# An antibody Fv against a bacterial nucleotidyltransferase domain-containing protein

The surface covered by this antibody on its target, a bacterial nucleotidyltransferase domain-containing protein, is made of two helical stretches and nearby loops. It mixes arginines and acidic residues with small and branched nonpolar side chains.

Target sequence: MAEELTPTPASARHLTEVRRIVLAGLRGYRARLYLFGSWAKGTASRNSDIDVAVWPEEPIPRHVLSAIREALDESRVLYPVDLVDLSEAPARLRERVMREGRPWND

Starting Fv: VH: EVQLVESGGGLVQPGGSLRLSCAASGFTDDDDDIHWVRQAPGKGLEWVAYISDDADYISYADSVKGRFTISADTSKNTAYLQMNSLRAEDTAVYYCARKVLDIDTLRIKEYWGQGTLVTVSS VL: DIQMTQSPSSLSASVGDRVTITCRASQSIYKKLAWYQQKPGKAPKLLIYSASTLESGVPSRFSGSGSGTDFTLTISSLQPEDFATYYCQQRDPFPSTFGQGTKVEIK

This is the structural model for those sequences.
Amino acid sequence: MAEELTPTPASARHLTEVRRIVLAGLRGYRARLYLFGSWAKGTASRNSDIDVAVWPEEPIPRHVLSAIREALDESRVLYPVDLVDLSEAPARLRERVMREGRPWND
Amino acid sequence: EVQLVESGGGLVQPGGSLRLSCAASGFTDDDDDIHWVRQAPGKGLEWVAYISDDADYISYADSVKGRFTISADTSKNTAYLQMNSLRAEDTAVYYCARKVLDIDTLRIKEYWGQGTLVTVSS
Amino acid sequence: DIQMTQSPSSLSASVGDRVTITCRASQSIYKKLAWYQQKPGKAPKLLIYSASTLESGVPSRFSGSGSGTDFTLTISSLQPEDFATYYCQQRDPFPSTFGQGTKVEIK
Repeated sequence: MAEELTPTPASARHLTEVRRIVLAGLRGYRARLYLFGSWAKGTASRNSDIDVAVWPEEPIPRHVLSAIREALDESRVLYPVDLVDLSEAPARLRERVMREGRPWND
Repeated sequence: EVQLVESGGGLVQPGGSLRLSCAASGFTDDDDDIHWVRQAPGKGLEWVAYISDDADYISYADSVKGRFTISADTSKNTAYLQMNSLRAEDTAVYYCARKVLDIDTLRIKEYWGQGTLVTVSS
Repeated sequence: DIQMTQSPSSLSASVGDRVTITCRASQSIYKKLAWYQQKPGKAPKLLIYSASTLESGVPSRFSGSGSGTDFTLTISSLQPEDFATYYCQQRDPFPSTFGQGTKVEIK
């Protein structure tokens, strides 16, 4: 295992920007948002994707999620972002997010 | 109103130095991302350099590495391109550019300055 | 570095014509491609980013398509104000690169 990276101010800025973009794109929809994976666990490396999960409480059109992904791709965020819709995810992934995810819209 | 304004261009001898400035005004973001792009007379566009917010990532075109240094001063909303060891092939109009995400629409808008001319000639 | 090759280098067309410009990347860039318009003496203007998304305020006669290595800019009905040089740009990975440009002349 490579040495665990502690979030720096620069790393925190990227997480903050991801959260800002995703919340803006979900405006008008009821959904829970989570950071999960290595960034949530504090074990991220410079090669780690930022893993973000959306749990919809109502149907979210696919074009909404596509617009969010496109904005993240063109943003100042330097890490790849993996945006996952938990309503379509395997149960194991939903359980993993509930176990290790950090809520982002509380 | 949103503006980018380049300055610092001029005539310089080969081997000389210039510092270009890109002053930003009217942006609502606290964002320092800046690209520099140049265009030699009668030629196409060439990307030169990029600096990310907080300067945690910087990248240069191979043609300028080791000679040019990009930096930013957040307190002045200004980015800089320090150009050393200038060569005739560095003669170009230098533009700065910034892209901004409109958080309400999730659409990108890109802003360019008018450019500043650098002439490297004996 | 990724090379971007545009085709054609120049073209002439009449008002109302459909115009197509292509751009090929030397390796896959997914959808990380932008199209620019530049008129003489002016800074470039972004038309399309992410291969197919129009910047706000860009007329709907402009469209982009493609993914991977092959990309297309289409002007569905050429207007007199569309006389310009068009560039594609690969936006990721760094270093970023531009195509050599395509000059569009109105007959």

All structures and outcomes here came from computational modelling and remain untested predictions. H: and L: mark the antibody's heavy and light chains, and unprefixed residues belong to the target. Numbering is sequential along each chain. Each round mutated the running best and was compared with it.

## The contacts with Glu70, Glu74 and Arg13

Round 1 tried L:T53Y, which was expected to give a weaker binder. L:Thr53, in CDR-L2, had packed on Glu70 and hydrogen bonded to it. The variant could not be placed reliably, but tyrosine probably holds its hydroxyl too far out to replace that short-range bond.

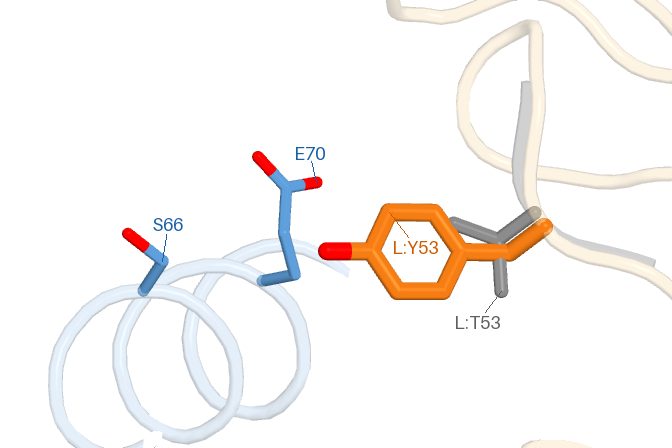
L:T53Y beside Ser66 and Glu70, with the old side chain gray, the new one orange and target residues blue. Only one of the repeated predictions is pictured each time, with dashes for its possible hydrogen bonds; the text follows the consensus of the predictions, so the two can differ.

In round 2, H:D54Q + H:K99Y made for a far weaker expected binder. H:Asp54 in CDR-H2 had formed a salt bridge with Arg13, while H:Lys99 in CDR-H3 held Glu74 by a salt bridge and a hydrogen bond to its backbone. Both charges disappeared together, and no dependable pose remained to show which mattered more.

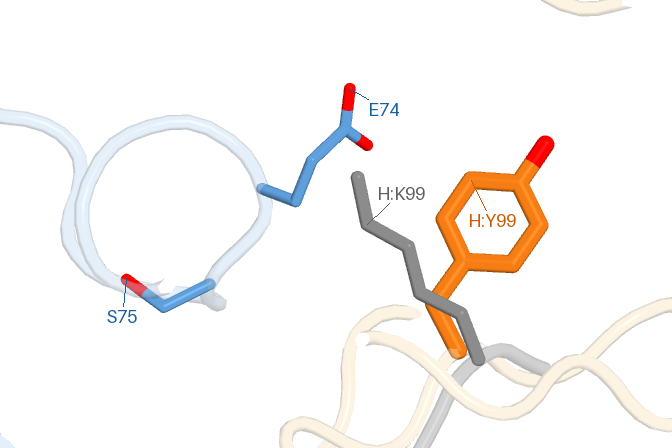
H:K99Y near Glu74 and Ser75, laid onto the earlier design's pose.

Round 3, H:D54L + H:K99I + L:T53V, was also expected to bind far more weakly, with its position on the target uncertain. Nonpolar side chains could supply neither those salt bridges nor the hydrogen bond to Glu70. Losing polar partners for three charged target residues is a plausible cause, though the individual costs are unknown.

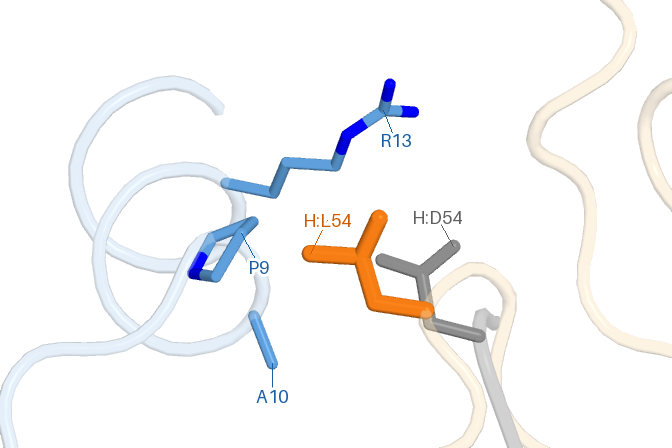
H:D54L with Pro9, Ala10 and Arg13.

L:Y49D, in round 4, was expected to be a much weaker binder. The framework residue L:Tyr49 had packed against Glu74. Aspartate removed the ring and would bring a negative charge toward a glutamate, which may explain why no convincing complex emerged.

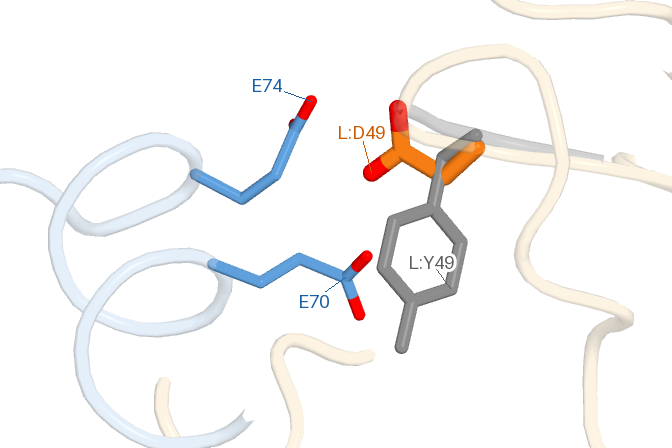
L:Y49D near Glu70 and Glu74, laid onto the earlier design's pose.

## The CDR-H1 and CDR-H2 side

Round 5 introduced H:D33Y and left expected binding about the same. H:Asp33 in CDR-H1 had only grazed Arg76, and tyrosine found no lasting contact. Elsewhere, the backbone hydrogen bond from H:Ile103 to Arg27 was lost, apparently at little cost. The starting design remained the running best.

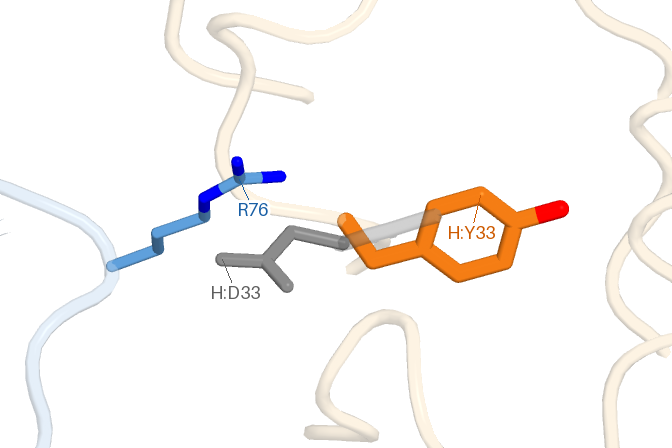
H:D33Y beside Arg76.

With H:D53T + H:D54E, round 6 was expected to be a stronger binder and became the running best. H:Asp53 had formed salt bridges with Arg13 and Arg76, whereas threonine just packed on Arg13. H:Glu54 made no consistent contact in place of the aspartate's bridge to Arg13. The H:Ile103 bond to Arg27 and the packing of H:Leu106 on Gly25 also went. These losses do not explain the gain, and neither mutation can be credited separately.

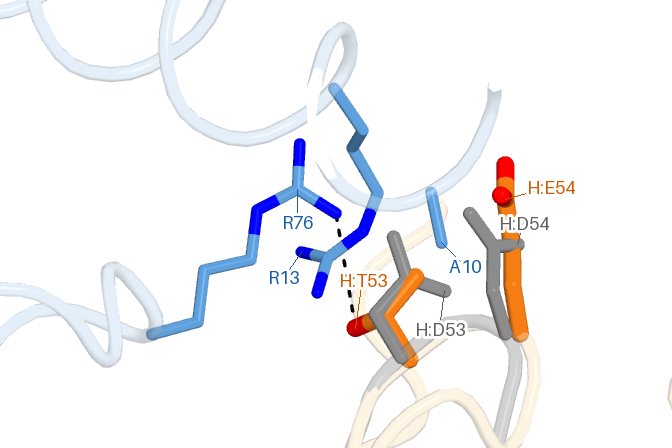
H:D53T + H:D54E with Ala10, Arg13 and Arg76.

Round 7 combined H:D56Y + H:D104G + L:Y49F for a far weaker expected binder. In the running best, H:Asp56 packed on Ala10 and paired with Arg13, H:Asp104 paired with Arg27, and L:Tyr49 lay against Glu74. The variant had no trustworthy pose. Removing two salt bridges could have contributed, as could glycine's flexibility in CDR-H3 or the missing tyrosine hydroxyl.

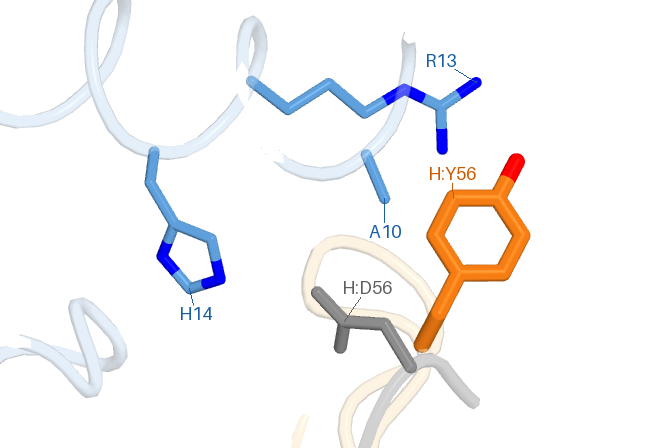
H:D56Y with Ala10, Arg13 and His14.

Expected binding was essentially unchanged by H:Y57F in round 8. H:Tyr57 had packed on Leu78. Phenylalanine kept that contact and reached Glu3 and Leu5, while H:Thr53 gained a backbone hydrogen bond to Arg13. The hydroxyl thus seemed dispensable here, but the extra contacts brought no clear benefit, and tyrosine was kept.

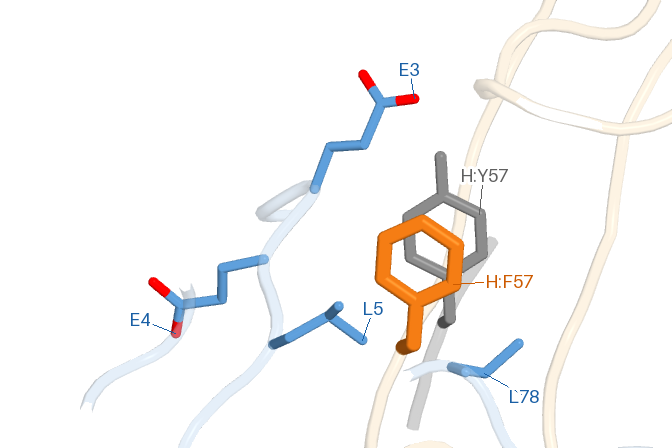
H:Y57F among Glu3, Glu4, Leu5 and Leu78.

## CDR-H3 and the helical face

Round 9, H:L101I + H:I108T, was expected to be a far weaker binder and lacked a reliable pose. H:Leu101 had packed on Ile21, and H:Ile108 on Glu74. Isoleucine branches closer to the backbone than leucine, and threonine is smaller and more polar than isoleucine, so either mutation might have spoiled a close fit.

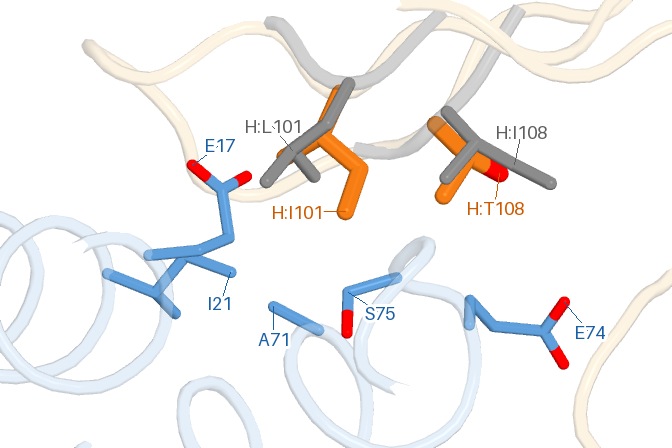
H:L101I + H:I108T with Glu17, Ile21, Ala71, Glu74 and Ser75.

H:I108K alone, in round 10, likewise gave a much weaker expected binder that could not be placed with confidence. A lysine near Glu74 might look attractive, but that glutamate already paired with H:Lys99 and L:Arg91. Together with round 9, this suggested that position 108 needs nonpolar bulk, for packing on the target or supporting the loop.

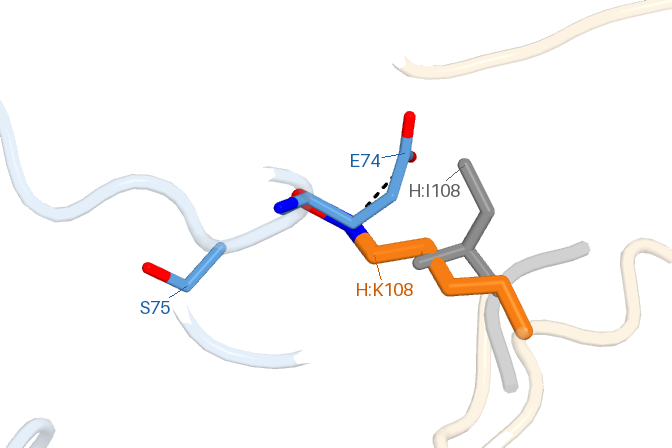
H:I108K beside Glu74 and Ser75.

In round 11, H:L106G was expected to weaken binding sharply. H:Leu106 had rested on Ile68 and Ala71, a nonpolar patch on one helix. Glycine has no side chain to cover that patch and can loosen a loop, and either effect could account for the absence of a well-defined complex.

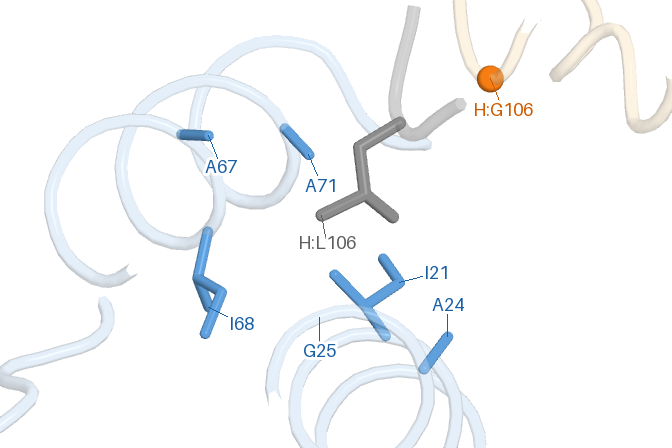
H:L106G facing Ile21, Ala24, Gly25, Ala67, Ile68 and Ala71, laid onto the earlier design's pose.

## The light-chain loops around Glu74

Round 12 brought H:L101R + L:R91W + L:F94G, a combination expected to be a far weaker binder. It put a charge where leucine had packed on Ile21, removed the CDR-L3 salt bridge to Glu74, and deleted a ring that had no regular target contact. The first two seem the likelier causes, but the pose was too uncertain to tell.

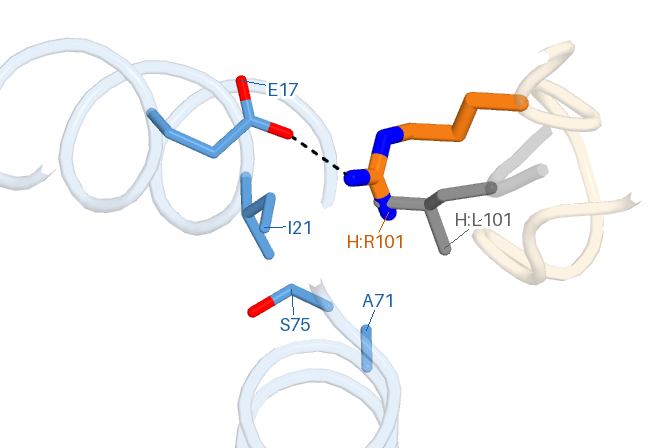
H:L101R with Glu17, Ile21, Ala71 and Ser75.

A far weaker binder was also expected from H:E54D + L:R91Y in round 13, again without a credible pose. The first mutation restored the starting residue at a position then making no stable contact. The second replaced the arginine paired with Glu74 by a neutral ring, making it the more obvious suspect.

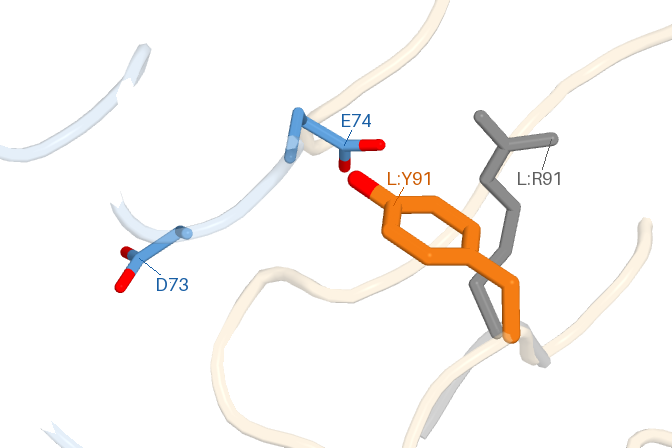
L:R91Y near Asp73 and Glu74, laid onto the earlier design's pose.

Round 14 tested L:R91V by itself, and the variant was expected to bind much more weakly. Valine has neither the reach nor the charge to pair with Glu74, and no reliable placement was found. All three variants lacking L:Arg91 fared poorly, consistent with an important salt bridge.

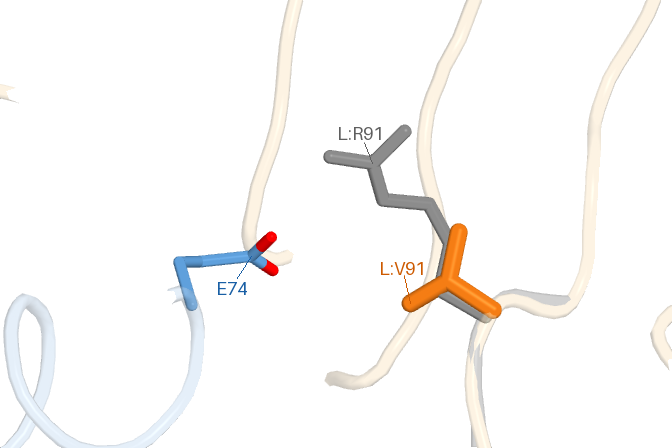
L:R91V near Glu74, laid onto the earlier design's pose.

L:S50Y, in round 15, was expected to be a stronger binder and became the running best. L:Ser50 in CDR-L2 had packed on Glu70 and hydrogen bonded to Glu74. Tyrosine lay across Glu70, Asp73 and Glu74 and hydrogen bonded to Asp73 instead. Its ring could cover more of the helix while still offering a hydroxyl to an acid. That probably outweighed the lost bond and the loss of H:Thr53 packing on Arg13.

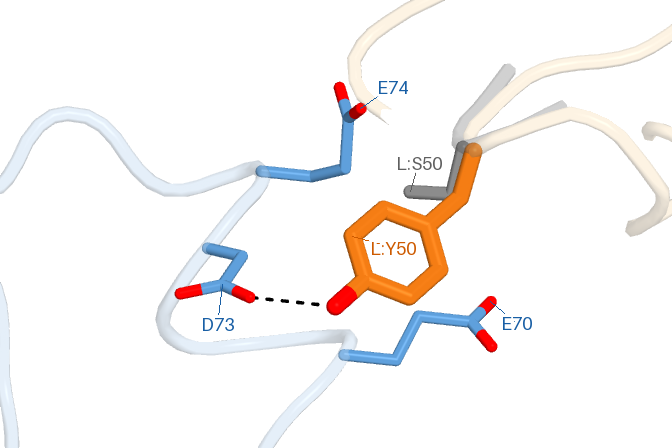
L:S50Y with Glu70, Asp73 and Glu74.

## The heavy-chain loops and light-chain framework

Round 16 applied H:I34M + H:T53D + H:S59T, giving a stronger expected binder that took over as the running best. H:Thr53 had by then been hydrogen bonding to Arg76. The restored aspartate formed a salt bridge with it, packed on both arginines and made a backbone hydrogen bond to Arg13. H:Thr59 hydrogen bonded to Glu4, where serine had made no steady contact, and position 34 had no stable contact before or after. The new polar contacts may explain the gain, though no mutation was isolated.

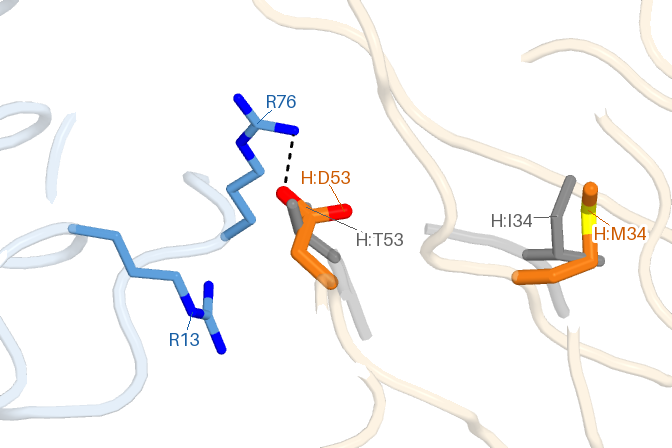
H:T53D + H:I34M, shown with Arg13 and Arg76.

In round 17, H:I103S + H:L106F + H:I108P was expected to be a much weaker binder. H:Ile103 had packed on Arg20, Ile21 and Ala24, H:Leu106 on Ile68 and Ala71, and H:Ile108 on Glu74. A small polar group, a bulky ring and a backbone-restricting proline together probably disrupted the fit of CDR-H3, and the model settled on no clear pose.

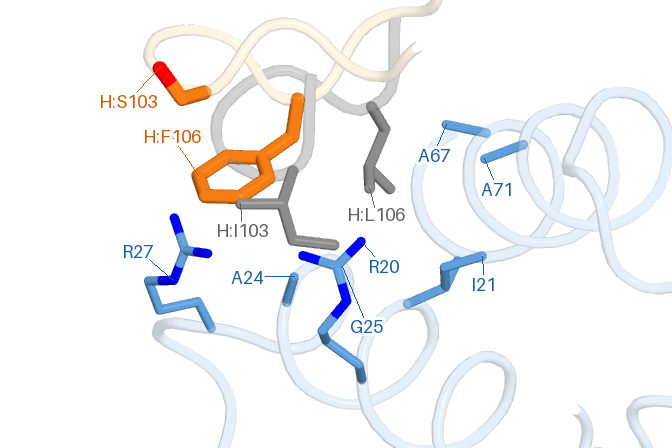
H:L106F + H:I103S with Arg20, Ile21, Ala24, Gly25, Arg27, Ala67 and Ala71, laid onto the earlier design's pose.

Round 18 tried L:Y49F alone, which was expected to give a weaker binder. Phenylalanine packed on Glu74 just as tyrosine had, so the contacts do not explain the decline. The hydroxyl may simply suit these polar surroundings better. This mutation might also have contributed to the result of round 7.

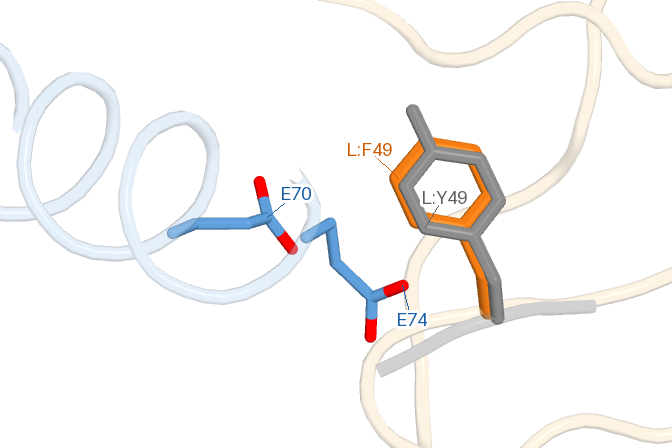
L:Y49F beside Glu70 and Glu74.

## The resulting complex

The overall best design came from round 16 and differed from the start by H:I34M + H:D54E + H:S59T + L:S50Y. It was expected to be a far stronger binder than the starting Fv, and its interface was modelled with confidence.

Final Fv: VH: EVQLVESGGGLVQPGGSLRLSCAASGFTDDDDDMHWVRQAPGKGLEWVAYISDEADYITYADSVKGRFTISADTSKNTAYLQMNSLRAEDTAVYYCARKVLDIDTLRIKEYWGQGTLVTVSS VL: DIQMTQSPSSLSASVGDRVTITCRASQSIYKKLAWYQQKPGKAPKLLIYYASTLESGVPSRFSGSGSGTDFTLTISSLQPEDFATYYCQQRDPFPSTFGQGTKVEIK

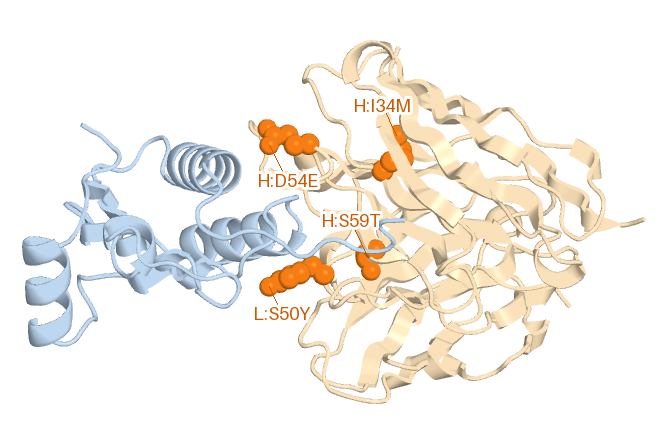
The whole final complex, with the target pale blue, the binder pale orange and side chains that differ from the start as orange spheres.

## What the target wants from a binder

Around Glu74, the predictions favor positive charges at L:Arg91 and H:Lys99, although the lysine was only ever replaced alongside other mutations. They also favor hydroxyl-bearing side chains along the same acidic helix: tyrosines at L:49 and L:50, and the short threonine at L:53 for Glu70.

On the nonpolar patch around Ile21, Ala24, Ile68 and Ala71, they favor the aliphatic H:Leu101, H:Ile103 and H:Leu106, with H:Ile108 nearby against Glu74. Single mutations support this most directly at H:106 and H:108.

Arg13 and Arg76 were met by acids at H:31, H:53 and H:56, with H:Glu54 packing on Arg13. This side appeared more forgiving, since improved designs carried either threonine or aspartate at H:53. At the edge, either tyrosine or phenylalanine at H:57 covered Leu78, while H:Thr59 and H:Lys65 reached Glu4.

The predictions argue against neutralizing the partners of Glu74, replacing L:Tyr49 with an acid or removing its hydroxyl, putting tyrosine at L:53, and shrinking or charging the nonpolar residues of CDR-H3.